The target, a MoaD/ThiS family protein from Bacillota: MKVKFFALLREITGLKETDAFQGATVRELLESLCAKYGRRLEEWVFAPREAQGPRSLSGNVIILVNGRAIEHLAGLETPLKKTDEVAIFPKLAGG

The starting binder, an antibody Fv: VH: EVQLLESGGGLVQPGGSLRLSCAASGFTLSYYLMMWVRQAPGKGLEWVSSITPSGSVTFYADTVKGRFTISRDNSKNTLYLQMNSLRAEDTAVYYCARESDDSPEAFGYWGQGTLVTVSS VL: QSALTQPASVSGSPGQSITISCTGTSSDIGGYVDISWYQQHPGKAPKLMIYDDSKRPSGVSNRFSGSKSGNTASLTISGLQAEDEADYYCSSSESIGTPVFGTGTKVTVL

This is the structural model for those sequences.
Amino acid sequence: MKVKFFALLREITGLKETDAFQGATVRELLESLCAKYGRRLEEWVFAPREAQGPRSLSGNVIILVNGRAIEHLAGLETPLKKTDEVAIFPKLAGG
Amino acid sequence: EVQLLESGGGLVQPGGSLRLSCAASGFTLSYYLMMWVRQAPGKGLEWVSSITPSGSVTFYADTVKGRFTISRDNSKNTLYLQMNSLRAEDTAVYYCARESDDSPEAFGYWGQGTLVTVSS
Amino acid sequence: QSALTQPASVSGSPGQSITISCTGTSSDIGGYVDISWYQQHPGKAPKLMIYDDSKRPSGVSNRFSGSKSGNTASLTISGLQAEDEADYYCSSSESIGTPVFGTGTKVTVL
């Protein structure tokens, strides 16, 4: 699948886009990306845990699958196909 | 409470195989990054292998790559380390560890370890 | 690659402060690489004392503090007590899930 990075995420990854990563879900894809790009990317995409359980999506990013925000899909458990396009944006903080 | 219990250690000849288990309780294993770390007698800690929460990515130290396999059984909440082609230098206490809730680069929960002795 | 370098031993008297260094390359310690510290008493499993360079897990005394500057991380134990006698390991990770441990430091309380 194609993964696109925007804004400061391009600086963290050194890439505008890549097809070198896979995952059956958005969560799996993000885990594979964090394995490569380390803590700097991890802190952008995953929120700290408040209780035991799976990591939640950070409030600092927007993730689109084929142009649709994952909040309107199944969130981190959104299924992915090899032909899908995943775009990752940092959220812009107001003022 | 979070607990980790390793088992499966013992005496084995060089070239032999052994499977270590790490039974987890107090948390769901598949939600966390898990690893194996070993410590030879009188020596320091050495990372061996890790597995991501989804199981989609596994990692191995160069010293064990091709000989050891990390895996898990979610229905049993148990982590495994399959060790093949064992060598004398694999003699160590083997710990399983879980990532901290606050940081995936830190490991806040450890088992008590299981001893593997590789000797003729 | 190579292990992070620590002094083999450090000693102090009760009530003193001691500092343990952990030295590596810029890829091991510098930049965006977070450092953890572990305490290990003889025959026991390691215990996490410091994560993210300077943060303490719940239940760890504020006598333990961590810092990082350049290619060196430091663990400071203030108000040294007999139970602080143990082995101490730093750890870093270039990527998540692949930690590198330091060579270890034996702390002796005189």

The site on the target combines a helical surface, carrying acidic E28, E31, E42 and E43 and basic R39 and R40, with a loop that includes R49, G53 and P54. Residues are numbered sequentially along each chain, not by an antibody scheme. All structures and outcomes here come from computation, not experiment.

In the first trial, heavy-chain Y31->N/S54->K alters two loops. Y31, in CDR-H1, rests against target G53 and P54 and makes a backbone hydrogen bond to R49; S54, in CDR-H2, touches target E28 and hydrogen-bonds to E31. Is the prediction a stronger binder, a weaker binder or no change?

A much weaker binder. The variant has no reliable modelled pose, so its contacts are unknown, and this trial cannot separate the two swaps.

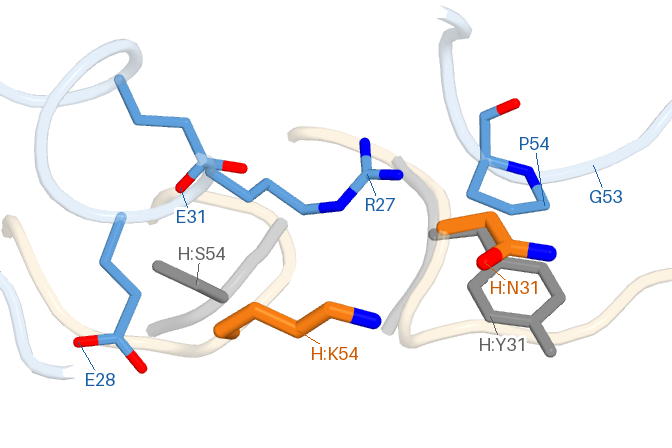
Heavy-chain Y31->N/S54->K is overlaid on the earlier pose near target R27, E28, E31, G53 and P54, with old side chains gray, new ones orange and target residues blue. The close-ups each come from a single predicted structure, whose polar contacts are dashed; the text goes by what most predictions agree on, which may be fewer bonds.

Heavy-chain E105, in CDR-H3, only grazes target R39. Does the E105->D variant lose predicted affinity?

No, it is roughly preserved. The shorter aspartate forms a salt bridge with target R39, but that contact brings no clear benefit, and the starting sequence remains the working design.

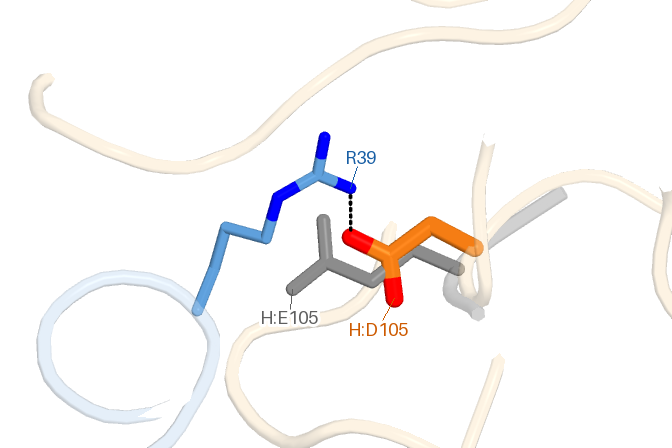
Heavy-chain E105->D is shown with target R39.

Heavy-chain P53, in CDR-H2, sits against target E31. Is P53->G expected to keep, gain or lose binding?

It is expected to lose a great deal, and no dependable complex emerges. Proline restricts the backbone while glycine frees it, so the swap may loosen the loop that presents heavy-chain T52 and S54 to target E31.

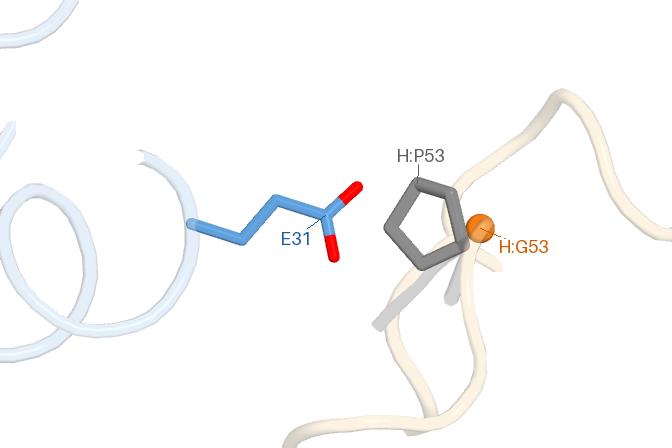
Heavy-chain P53->G is shown with target E31.

Heavy-chain Y32, in CDR-H1, lies against target R49 and hydrogen-bonds to the backbone of G53, while heavy-chain P53 contacts target E31. Is modelled complex formation favoured or disfavoured by heavy-chain Y32->T/P53->D?

Strongly disfavoured, with the binder's placement uncertain. Threonine probably lacks the reach of tyrosine, and aspartate could be repelled by target E31; either or both may be responsible.

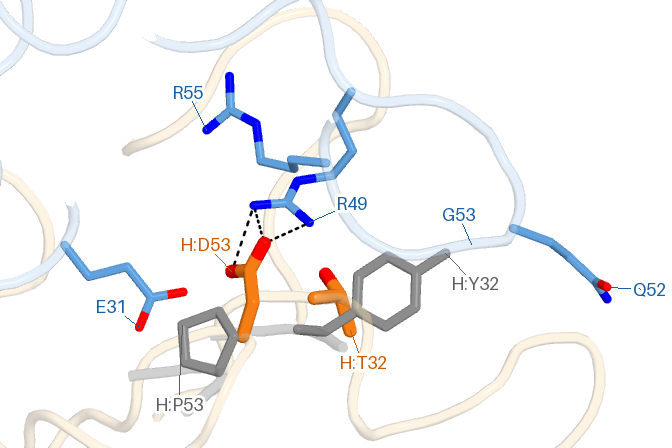
Heavy-chain Y32->T/P53->D appears with target E31, R49, Q52, G53 and R55.

The next trial makes heavy-chain Y31->N alone, replacing the ring that lies on target G53 and P54. Would adopting it improve the working design's predicted binding?

No, it is a large setback, with no trustworthy pose. This swap is therefore damaging even without heavy-chain S54->K. A backbone hydrogen bond to target R49 needs no particular side chain, so lost ring packing is the likelier cause.

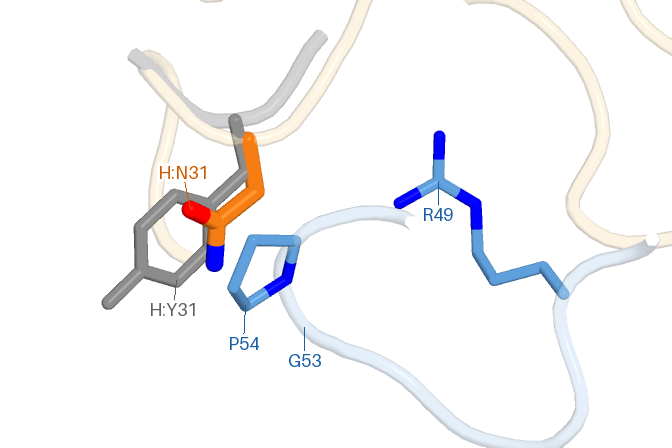
Heavy-chain Y31->N is shown with target R49, G53 and P54.

Heavy-chain S103, in CDR-H3, hydrogen-bonds to target R39. Going by predicted binding, is S103->N one to keep or toss?

Either, since the prediction hardly moves. Asparagine also hydrogen-bonds to target R39, suggesting that both small polar side chains can do this job. The working design retains serine.

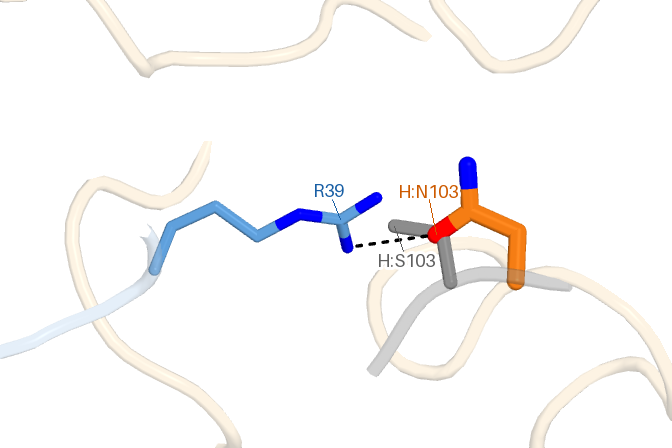
Heavy-chain S103->N is drawn beside target R39.

Heavy-chain F27, in CDR-H1, has only a glancing contact with target Q52, and light-chain Y32, in CDR-L1, leans on target R40. Where does heavy-chain F27->Q/light-chain Y32->I fall in predicted binding: stronger, weaker or unchanged?

Far weaker, and the variant cannot be placed with confidence. The phenylalanine may support its own loop, and the tyrosine may offer the arginine a flat face that isoleucine lacks, but neither swap is tested alone.

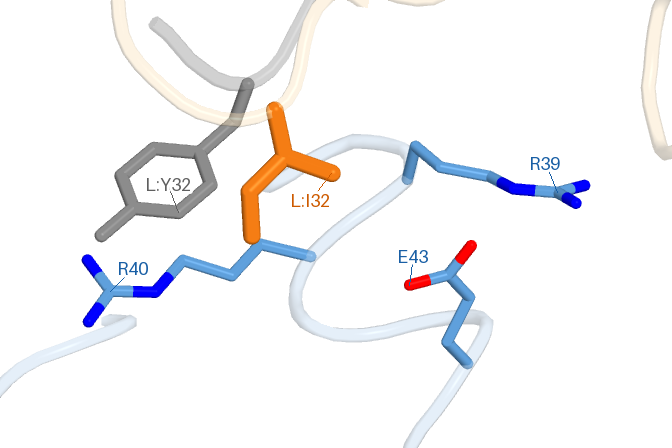
Light-chain Y32->I is overlaid on the earlier pose near target R39, R40 and E43.

Light-chain D34, in CDR-L1, forms a salt bridge with target R39 and lies near the similarly charged target E43. Does D34->Y cost the binder predicted affinity?

No, predicted affinity rises greatly, and this variant becomes the working design. Tyrosine lies against target R39 and hydrogen-bonds to E43, plausibly turning a repulsion into an attraction. Elsewhere, heavy-chain E105 gains a salt bridge with target R39, perhaps compensating for the one removed, and light-chain S95 gains a hydrogen bond to the backbone of target A35.

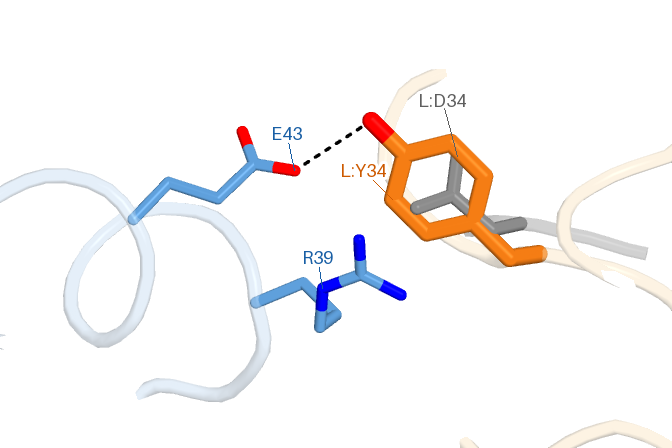
Light-chain D34->Y is shown with target R39 and E43.

Heavy-chain E105 now rests on target R39 as well as pairing with its charge, and light-chain I96, in CDR-L3, contacts target G38 and E42. Should heavy-chain E105->S/light-chain I96->T be expected to keep, gain or lose binding?

A gain is expected, and both swaps enter the working design. The serine hydrogen-bonds to target R39, while the threonine just brushes target E42. Heavy-chain S56 also gains a hydrogen bond to target E31, and heavy-chain D101 loses its packing against target R49. These mixed changes do not reveal which swap helps.

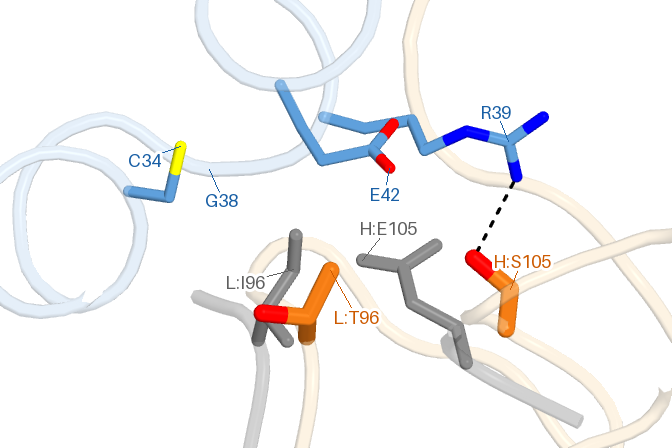
Heavy-chain E105->S/light-chain I96->T appears with target C34, G38, R39 and E42.

Heavy-chain Y32 engages target R49 and G53, and heavy-chain T52, in CDR-H2, hydrogen-bonds to target E31. Does heavy-chain Y32->W/T52->N favour or disfavour the modelled complex?

It disfavours it heavily, leaving no convincing pose. Tryptophan is aromatic but bulkier than tyrosine and lacks its hydroxyl, while asparagine may meet target E31 at a poorer angle. The share of each swap is unknown.

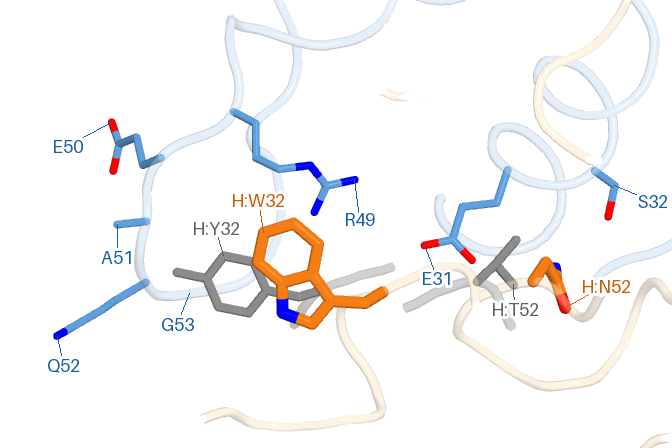
Heavy-chain Y32->W/T52->N is shown with target E31, S32, R49, E50, A51, Q52 and G53.

Heavy-chain Y32->D/light-chain S95->K replaces that same tyrosine at target R49 and G53, along with a CDR-L3 serine lightly touching target C34, A35 and G38. Would this variant be a predicted improvement on the working design?

No, it is a severe setback, and its contacts cannot be reliably assigned. Aspartate could in principle pair with target R49, but it gives up the ring, and the long lysine may crowd the target surface. Either could explain the loss.

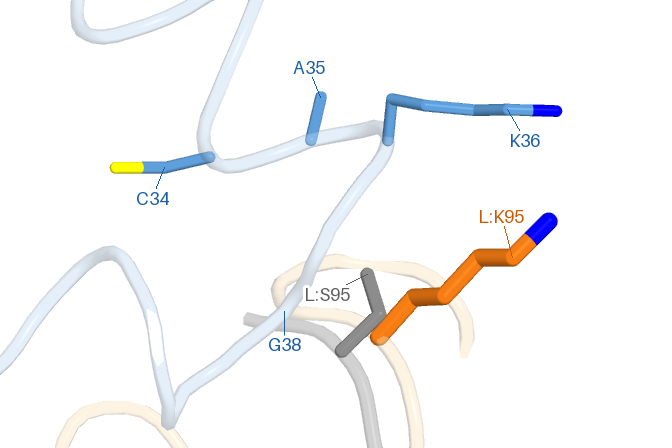
Light-chain S95->K is shown with target C34, A35, K36 and G38.

Heavy-chain F27->M/Y32->S changes two CDR-H1 residues, the first skimming target Q52 and the second contacting target R49 and G53. Keep or toss?

Toss: predicted binding worsens sharply, with no well-defined complex. Every variant that replaces heavy-chain Y32 fares badly, which suggests that the tyrosine matters, although each carries a second swap.

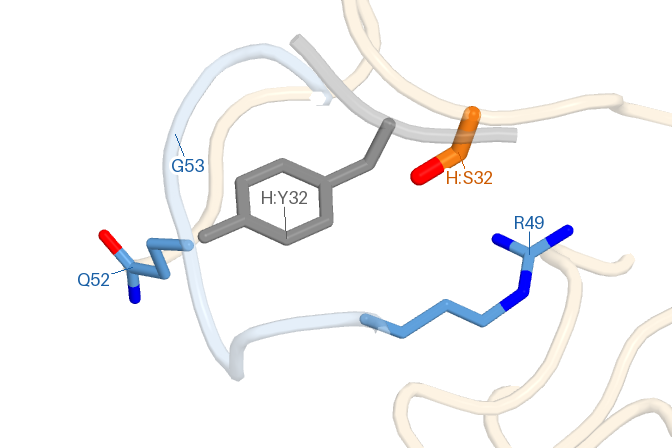
Heavy-chain Y32->S is drawn with target R49, Q52 and G53.

Heavy-chain Y31->Q puts an amide longer than asparagine in place of the ring on target G53 and P54. Does it rank as a stronger, weaker or unchanged binder in the prediction?

Much weaker, again without a credible pose. Both amides do poorly here, so the target's glycine and proline seem to call for a broad ring surface that extra length cannot supply.

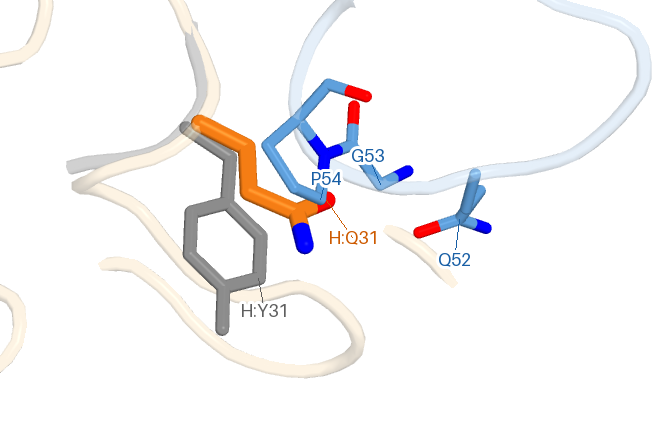
Heavy-chain Y31->Q is overlaid on the earlier pose near target Q52, G53 and P54.

Light-chain T96 makes only faint contact with target E42. Is predicted affinity lost when T96->I restores the original residue?

No, it increases, and the working design takes isoleucine back. The larger, nonpolar side chain fits against target G38, R39 and E42, probably filling space that threonine leaves open. This also clarifies the earlier pair: its only surviving swap is heavy-chain E105->S, so that gain evidently comes from the serine, in spite of the threonine. The contacts do not clearly explain why serine outdoes glutamate.

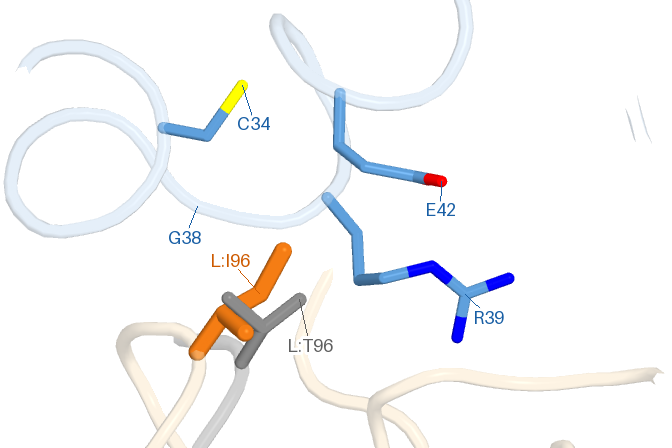
Light-chain T96->I is shown with target C34, G38, R39 and E42.

Heavy-chain F59, in CDR-H2, sits on target A35. Is complex formation predicted to be favoured or disfavoured by F59->W?

Neither; it is about the same. Tryptophan still covers target A35, and heavy-chain V57 now touches it too. Phenylalanine seems large enough for so small a partner and stays in the working design.

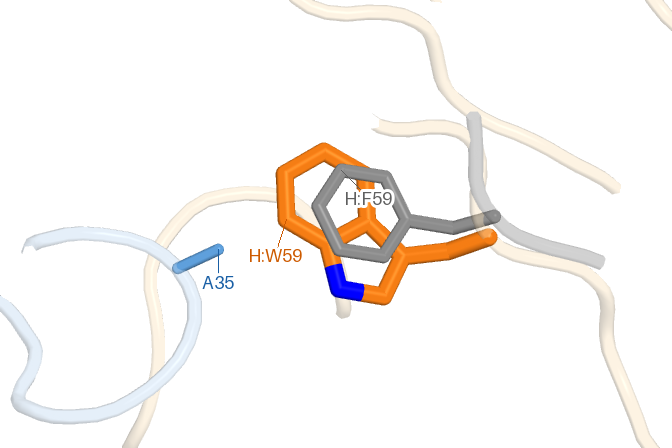
Heavy-chain F59->W is shown with target A35.

The best design overall carries heavy-chain E105->S/light-chain D34->Y. Its interface is modelled with confidence, and it is predicted to bind far better than the start.

Its sequence is: VH: EVQLLESGGGLVQPGGSLRLSCAASGFTLSYYLMMWVRQAPGKGLEWVSSITPSGSVTFYADTVKGRFTISRDNSKNTLYLQMNSLRAEDTAVYYCARESDDSPSAFGYWGQGTLVTVSS VL: QSALTQPASVSGSPGQSITISCTGTSSDIGGYVYISWYQQHPGKAPKLMIYDDSKRPSGVSNRFSGSKSGNTASLTISGLQAEDEADYYCSSSESIGTPVFGTGTKVTVL

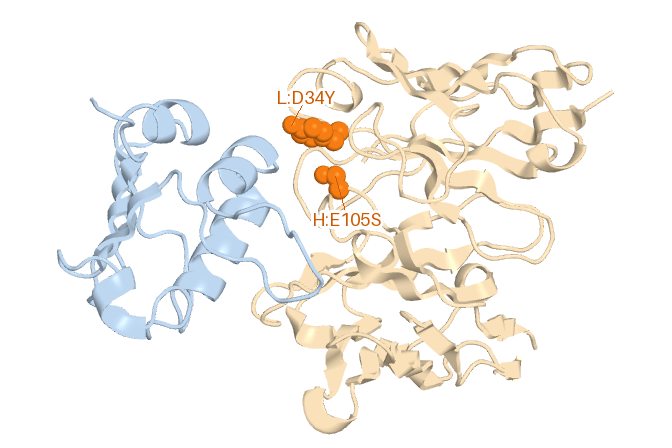
The whole final complex shows the target in pale blue and the binder in pale orange, with the side chains from heavy-chain E105->S/light-chain D34->Y as orange spheres.

Against the target loop bearing R49, G53 and P54, the predictions favour tyrosine at heavy-chain 31 and, less certainly, 32, with heavy-chain E99 supplying a salt bridge. At target E28 and E31 they favour heavy-chain P53 amid the small hydroxyl side chains of T52, S54 and S56, while target A35 accepts phenylalanine or tryptophan at heavy-chain 59. Around target R39, E42 and E43, they prefer packing and hydrogen bonds alongside the salt bridge from light-chain D52: tyrosine at light-chain 34, isoleucine at light-chain 96, serine at heavy-chain 105, and serine or asparagine at heavy-chain 103.

They argue against amides at heavy-chain 31, glycine at heavy-chain 53, threonine at light-chain 96 and an acid at light-chain 34 beside target E43. Heavy-chain F27 and light-chain Y32 and S95 are also safest left alone, though that evidence comes only from paired swaps.